# Shaping a nanobody against a UspA domain protein

The target was a UspA domain protein from Paraburkholderia: MFSNILVAVDGSESAAQAFATALQFASDTGARLHPLFVIDLPVMLPEVPGVNAAAMREALRQDGERLMKHCVGTMARHGVQGTPEIDDLVRPEEDVAHRIEVAAAKLEADVIVIGTHGRRGPGYAPLGSVAEQILRSTTRPVLAIPARRTAPASEQQTGGAATTHSDTGQSQS

The starting binder was this nanobody, numbered sequentially along its chain: QVQLVESGGGLVQVGGSLRLSCVVSGSDTDPDIMGWYRQAPGKRREMVADINMFGNANYAGSVKGRFTISRDNAKKTSYLQMNNVKPEDTGVYYCRLFEVGEYWGQGTQVTVSS

A model of the two together, with the target as the first chain:
Amino acid sequence: MFSNILVAVDGSESAAQAFATALQFASDTGARLHPLFVIDLPVMLPEVPGVNAAAMREALRQDGERLMKHCVGTMARHGVQGTPEIDDLVRPEEDVAHRIEVAAAKLEADVIVIGTHGRRGPGYAPLGSVAEQILRSTTRPVLAIPARRTAPASEQQTGGAATTHSDTGQSQS
Amino acid sequence: QVQLVESGGGLVQVGGSLRLSCVVSGSDTDPDIMGWYRQAPGKRREMVADINMFGNANYAGSVKGRFTISRDNAKKTSYLQMNNVKPEDTGVYYCRLFEVGEYWGQGTQVTVSS
């Protein structure tokens, strides 16, 4: 039985859909949900003219705080408990997948929920590198959530005209 | 209940500019993923642009460099600035919001005339 769900979020649509799914699972089961945002900035940046690493890191931290506030507010509206976390890369060779694993261990997560790299379906790219690395390296269950969209009902036939969306079987998921 | 209202559509000449707006109402939080999609007659709906709450934007290849998506979180509004428009930009433009679920506006017509 899942008690602690870790969901990785990064502001992408894929991650937003992963969060929505993880939220539903937590709501249905009474599990705690822990959104994680990793500041994806190398510990040592090459010297590049015009690059201010401290300013970039602070901007990413502020982005993470805004996203975590959104996630926590959404969790509260759905009666889901859990703690958000913002994390950094610690060592030069670390990547986002490694920090997700570290956070999962720290939180004793029963499952890791991640989005796949699938903004517009299969034509964009294979599985994202973070998801691929987690799936290869983790010993925990992983729930990988593809991005999905529902077109307005008005586009189905001759195009352009609005139609009702009363069909309950039309939703994504 | 969340509602999305598009505005700014209409007739524009080839090479011209047009700005679309989409206001989100009925939500007490900042919108998450906002976007614009379009559908030309006889074609499937396609993504034009989207923008996350950080301001990071993505564009379809066919509009990159000509269109700019932006957002104003305080007004819960997204904007699509369409520059150097082409006949193939003609279609119905739909505003999209993704949060826990997916929401769509009713669409606004853009017609590019030569």

All structures and binding effects here were predicted by a model, and experiments might show otherwise.

## The binder loops around target G11, E13 and A16

The first design combined N52->L in CDR2 with E102->L in CDR3, and it scored far below the starting binder, which served as the template. Binder N52 had rested against target G11 and hydrogen-bonded to its backbone, whereas binder E102 had only grazed target R148. The variant could not be placed reliably on the target. A leucine side chain cannot make that hydrogen bond, a plausible cause, although the two replacements were not separated.

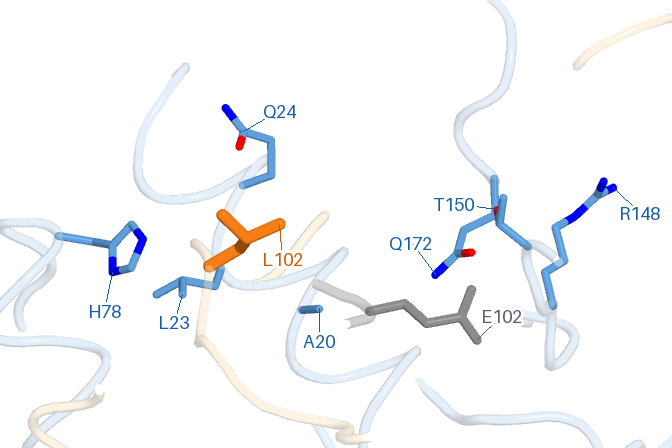
E102->L is overlaid on the template pose near target R148 and T150, with the old side chain gray, the new one orange and target residues blue. In every panel, a dashed line is a polar contact in that particular model; some don't hold up in repeat predictions, and the text doesn't count them.

With D32->E and F98->Y, computed binding went down sharply. In CDR1, D32 had lightly touched target A16 and H70, while F98 in CDR3 had lain along a target helix at A16, Q17 and A20. No dependable pose emerged. Both replacements added bulk, so crowding against the helix may have been responsible.

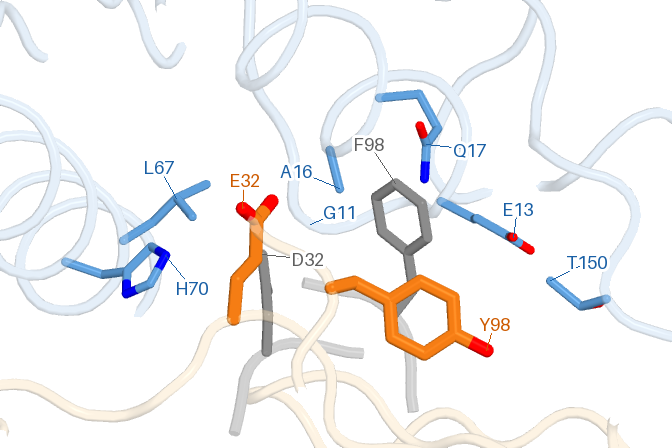
D32->E and F98->Y are shown with target E13, A16, Q17 and H70.

The single replacement F54->E had a strongly negative predicted effect. This CDR2 phenylalanine had contacted target G11, F37, D63 and L67. The new pose was uncertain, but glutamate would have brought a negative charge to a partly hydrophobic patch that already held an aspartate.

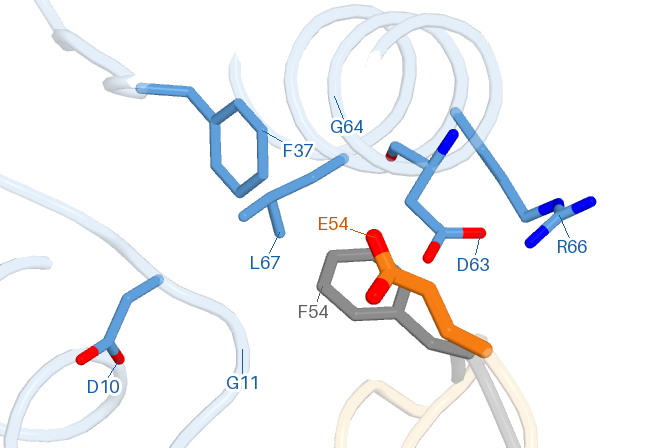
F54->E is overlaid on the template pose beside target G11, F37, D63 and L67.

Predicted affinity decreased greatly with I33->L in CDR1. Binder I33 had leaned on target E13, and the variant had no well-defined placement. Leucine matches isoleucine in size and is similarly hydrophobic, which suggested that the exact shape of the side chain mattered here.

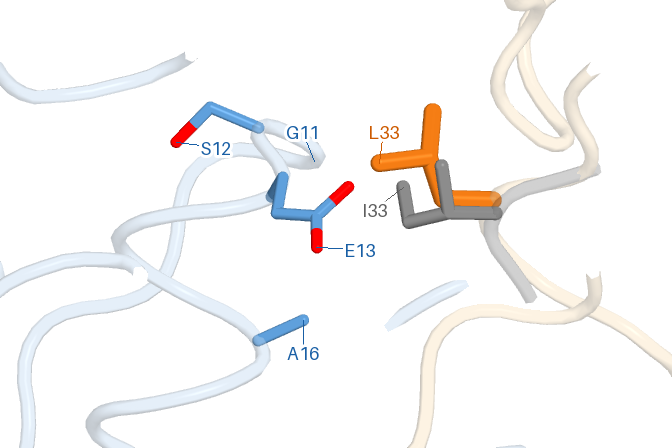
I33->L is set on the template pose near target S12, E13 and A16.

A design carrying D28->N and F54->P scored far below the template. In CDR1, D28 had formed a salt bridge with target R77, which neutral asparagine cannot do. Proline at binder position 54 removed the ring that had covered target F37 and L67, and it also restricts the backbone. Either change could have contributed, and there was no trustworthy pose to inspect.

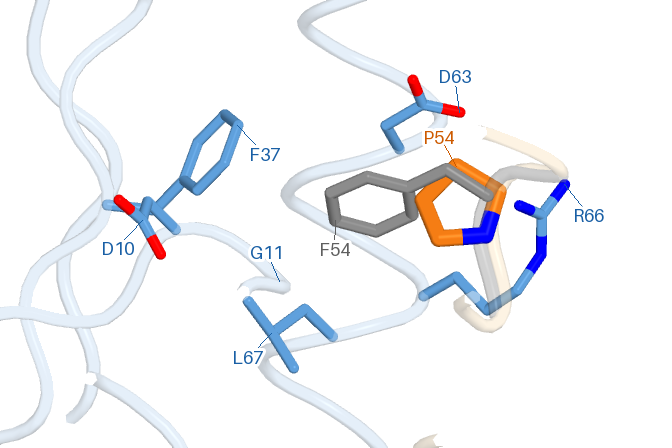
F54->P is overlaid on the template pose with target F37, D63 and L67.

For M53->P in CDR2, the predicted effect was negative. Binder M53 had stretched across R66, L67 and H70 on a target helix. The variant adopted a different pose, in which the proline met target V90. Its short ring probably could not fill the space that methionine had occupied, and it may have reshaped the loop.

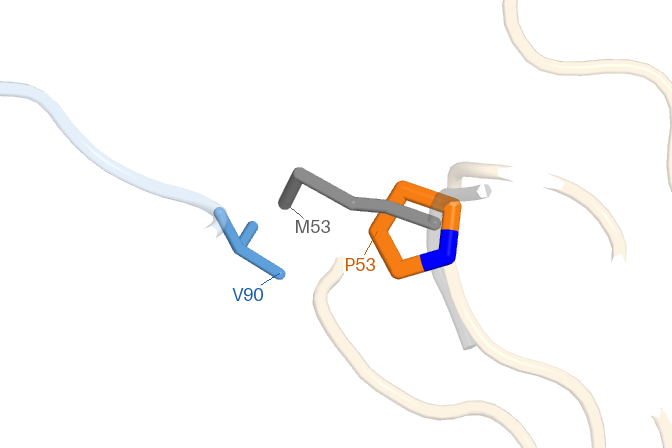
M53->P is shown near target V90, with the template laid onto the new pose.

Two CDR3 replacements, R96->P and V100->T, sent computed binding steeply down. Binder R96 had made a salt bridge with target E13, and binder V100 a hydrophobic contact with target L23. Proline removed the positive charge, and threonine put a hydroxyl in place of a methyl group. The model found no convincing pose, and the share of each replacement remained unknown.

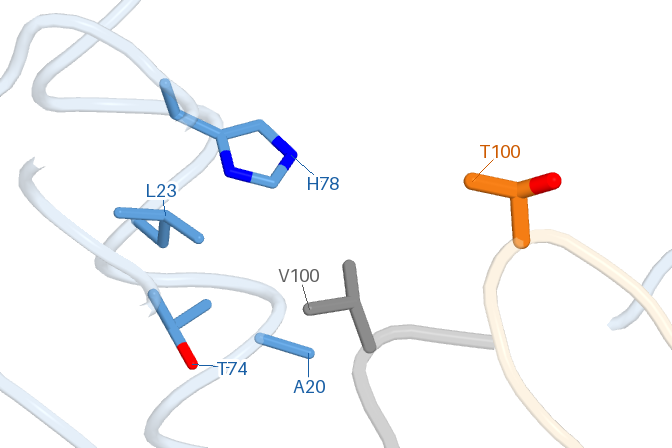
V100->T is placed on the template pose among target A20, L23, T74 and H78.

When D32->E was paired with I33->N, predicted affinity decreased markedly. Binder D32 had only brushed target A16 and H70, while binder I33 had sat against target E13. The variant's position was unresolved. Given the earlier sensitivity of I33, polar asparagine was a reasonable suspect, though the longer glutamate could also have played a part.

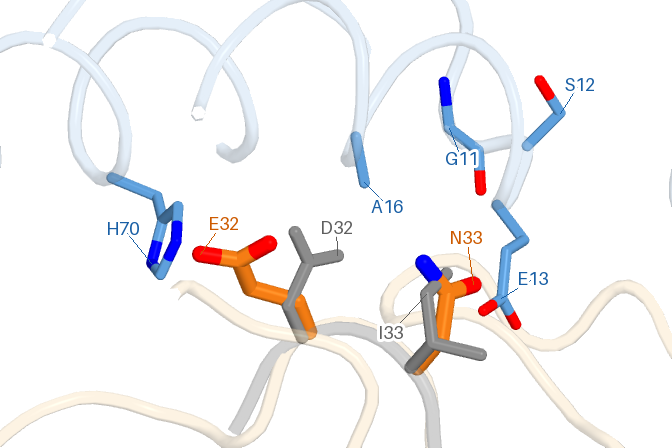
D32->E and I33->N are overlaid on the template pose near target E13, A16 and H70.

## CDR2 along the target helix at L67

With M53->L, computed binding went up. Leucine kept the contacts with target R66 and L67 but gave up the one with H70. As the pose shifted, binder D32 settled against target H70, binder T29 hydrogen-bonded to target R77, and binder F54 reached target D10. A shorter, branched hydrophobic side chain may have let the neighboring loops seat more closely. This design became the template.

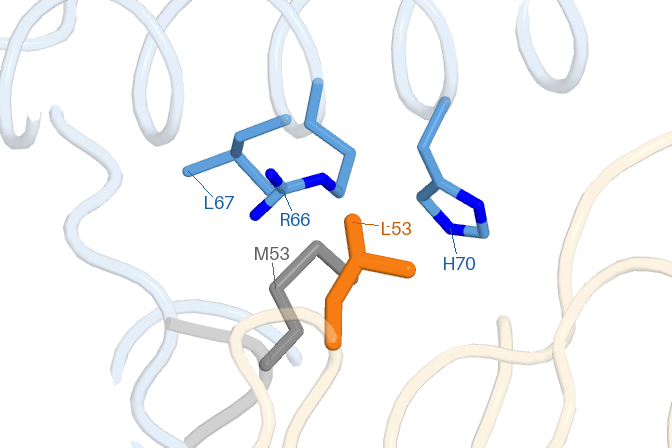
M53->L is shown against target R66, L67 and H70.

The next design added F54->L and N56->R, and it scored above the template. Binder L54 retained target D63 and L67 but lost the ring's contacts with D10, G11 and F37. Binder N56 had lacked a steady partner, and the new arginine lay near the similarly charged target R119. These local changes did not explain the gain.

The pose also moved, bringing binder T29 against target R77 and binder N52 against target G11, while binder E99 exchanged packing for a hydrogen bond at target H70. That adjustment may have helped, but neither replacement could be credited alone. Both were carried into the new template.

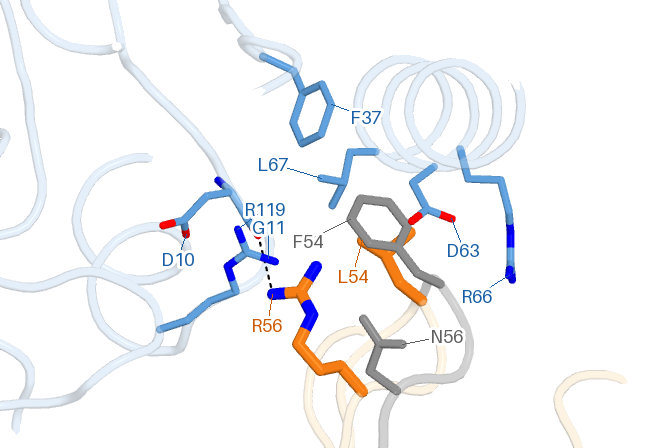
F54->L and N56->R are shown with target F37, D63, L67 and R119.

## The target loop at G11 and the adjoining helix

N52->D had a large negative predicted effect. The binder's asparagine had hydrogen-bonded to the backbone of target G11, and the variant could not be positioned with confidence. Aspartate has nearly the same shape but is charged and lacks the amide hydrogens, so the site probably favored a neutral hydrogen-bond donor.

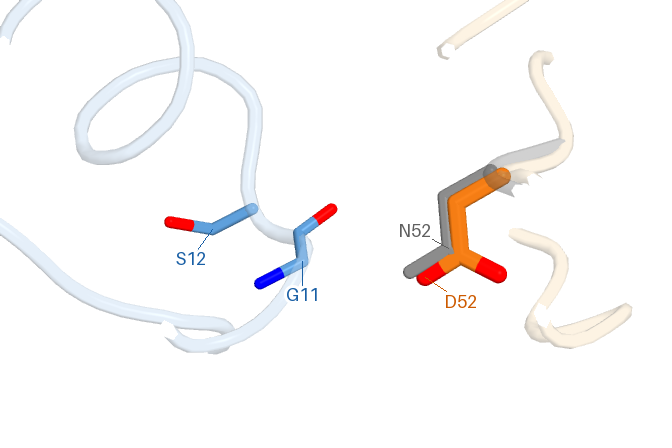
N52->D is overlaid on the template pose beside target G11 and S12.

After I33->T, the design scored far below the template. No reliable pose showed what became of the binder's contact with target E13. Threonine branches at the same carbon as isoleucine but is smaller and polar. Taken with the leucine result, this suggested that the position needed both isoleucine's shape and its hydrophobic bulk.

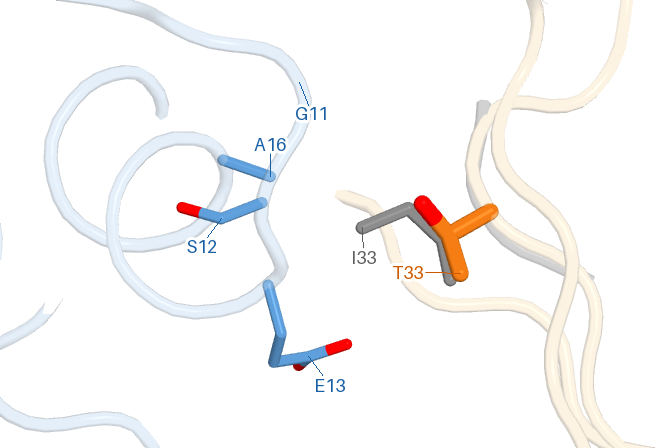
I33->T is set on the template pose near target S12, E13 and A16.

Predicted affinity decreased with N52->T. Threonine only skimmed target G11, and the backbone hydrogen bond was gone. In the shifted pose, binder D32 met target A16 and hydrogen-bonded to target H70, while binder E99 lost its bond to that histidine. The loss was milder than with aspartate, perhaps because threonine is neutral, but its shorter reach apparently could not reproduce the amide's contact.

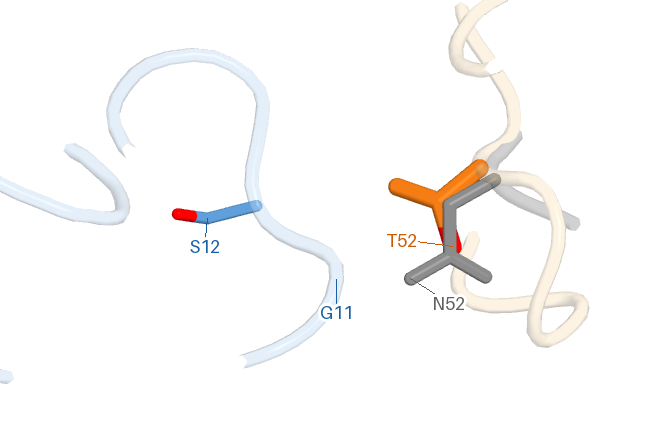
N52->T is shown next to target G11 and S12.

## CDR1 and CDR3 near target H70 and R77

Together, T29->G and E99->D had a positive predicted effect. Binder T29 had rested on target R77, whereas glycine made no lasting contact. At binder position 99, aspartate kept the hydrogen bond to target H70 but lost glutamate's salt bridge to R77, and binder D28 now lay against that arginine. Smaller side chains may have eased the fit, though the contacts gave no clear explanation. The template took on both replacements.

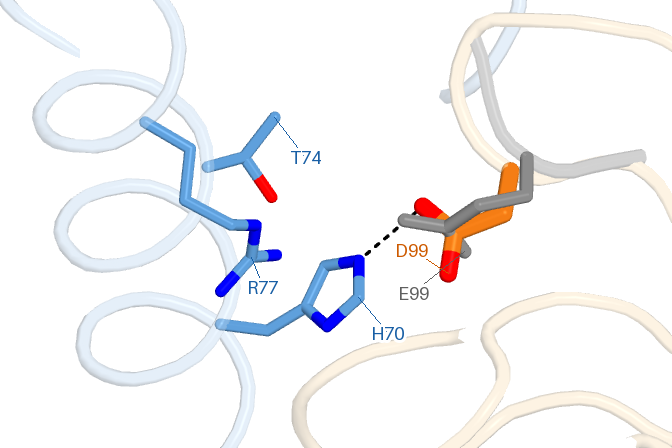
E99->D is shown with target H70, T74 and R77.

Computed binding went far down with D32->R and F98->Y. Binder D32 had contacted target H70, and binder F98 had covered target A16, Q17 and A20. The variant gave no credible pose. Arginine reversed a charge and added length, while tyrosine added a hydroxyl to a ring lying against the helix. Both designs containing Y98 had fared badly, but both also altered position 32, so tyrosine's own effect was unknown.

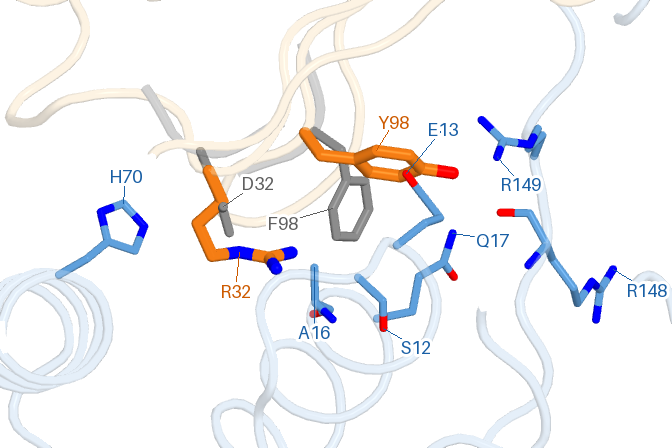
F98->Y and D32->R are overlaid on the template pose near target A16, Q17 and H70.

## CDR2 near target R149 and D63

A design with D50->Q and L54->W scored below the template. Binder D50 had by now formed a salt bridge with target R149, whereas glutamine merely grazed target E13. Binder L54 had contacted target D63, R66 and L67. Tryptophan spread over target D10, G11, F37, D63 and L67 and hydrogen-bonded to D63. As the pose moved, binder W104 met target T150 and binder Y37 left target R149. The losses at R149 may have outweighed the broader contact of tryptophan.

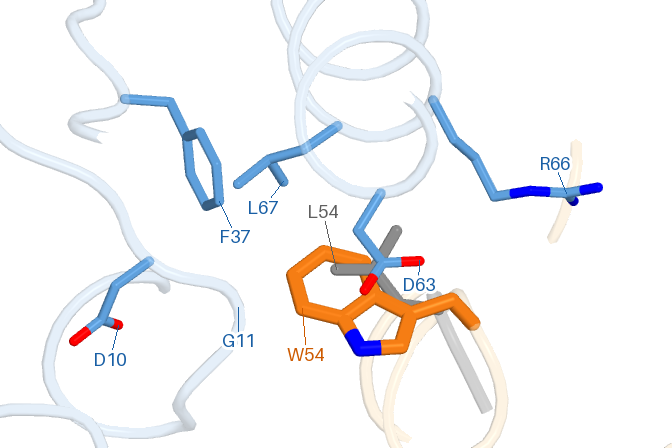
L54->W is shown with target D10, G11, F37, D63 and L67.

For D50->Y with L54->S, predicted affinity decreased steeply. Tyrosine lacked the charge that had paired with target R149, and serine offered little hydrophobic surface to target L67. Either loss could have mattered, but the pose was too uncertain to tell.

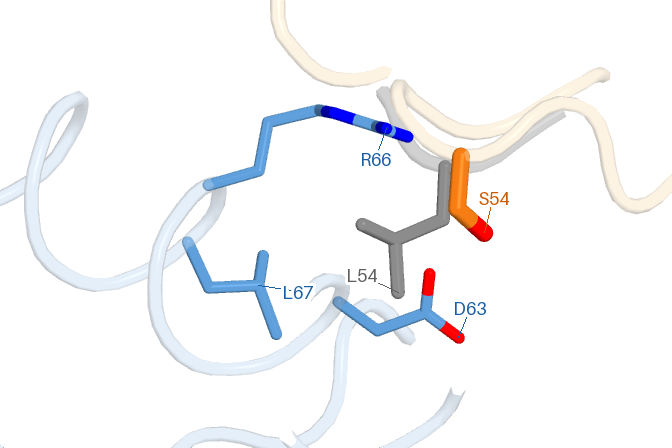
L54->S is placed on the template pose beside target D63, R66 and L67.

On its own, L54->N had a strongly negative predicted effect. Leucine had lain against target D63, R66 and L67. In the shifted pose, asparagine instead hydrogen-bonded to target D88 and the backbone of L89 and touched V90, while binder L53 lost target L67. The new polar contacts apparently did not repay the loss of hydrophobic packing on the helix.

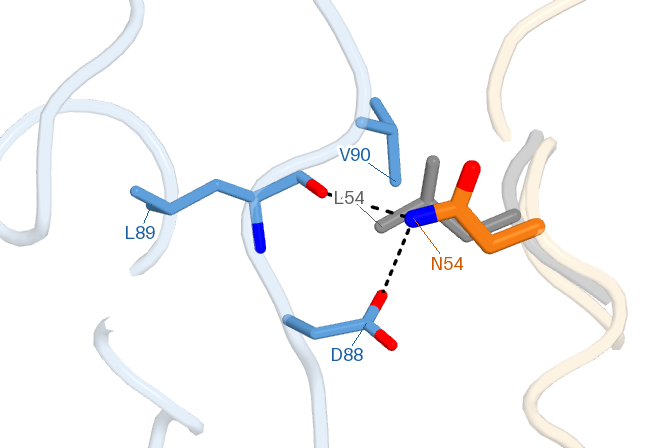
L54->N is shown with target D88, L89 and V90, with the template laid onto the new pose.

## The interface as a whole

The best design carried T29->G, M53->L, F54->L, N56->R and E99->D. It scored far above the starting binder, and its interface was predicted with confidence.

Its sequence was: QVQLVESGGGLVQVGGSLRLSCVVSGSDGDPDIMGWYRQAPGKRREMVADINLLGRANYAGSVKGRFTISRDNAKKTSYLQMNNVKPEDTGVYYCRLFDVGEYWGQGTQVTVSS

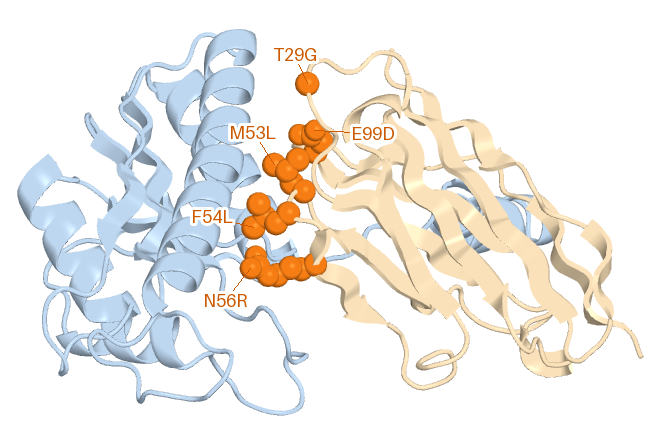
The whole final complex is shown with the target pale blue, the binder pale orange and the side chains that differ from the start as orange spheres.

Against the target helix around L67, the predictions favored hydrophobic side chains at binder positions 53 and 54, with leucine at both in the best design. They also favored asparagine at binder position 52 for the backbone of target G11, and isoleucine at position 33 against target E13. Binder F98 and V100 covered the target helix from A16 to L23, though neither was varied alone.

Charged side chains completed the final modelled interface. Binder D50, R56 and R96 formed salt bridges with target R149, D63 and E13, respectively, and binder D99 hydrogen-bonded to target H70. Their separate contributions were not established.

The predictions argued most directly against acidic or small polar residues at binder position 54, proline at 53, and even close substitutes for I33 or N52. Paired replacements also suggested caution about enlarging binder D32 or F98, or removing the charge from binder D50 or R96.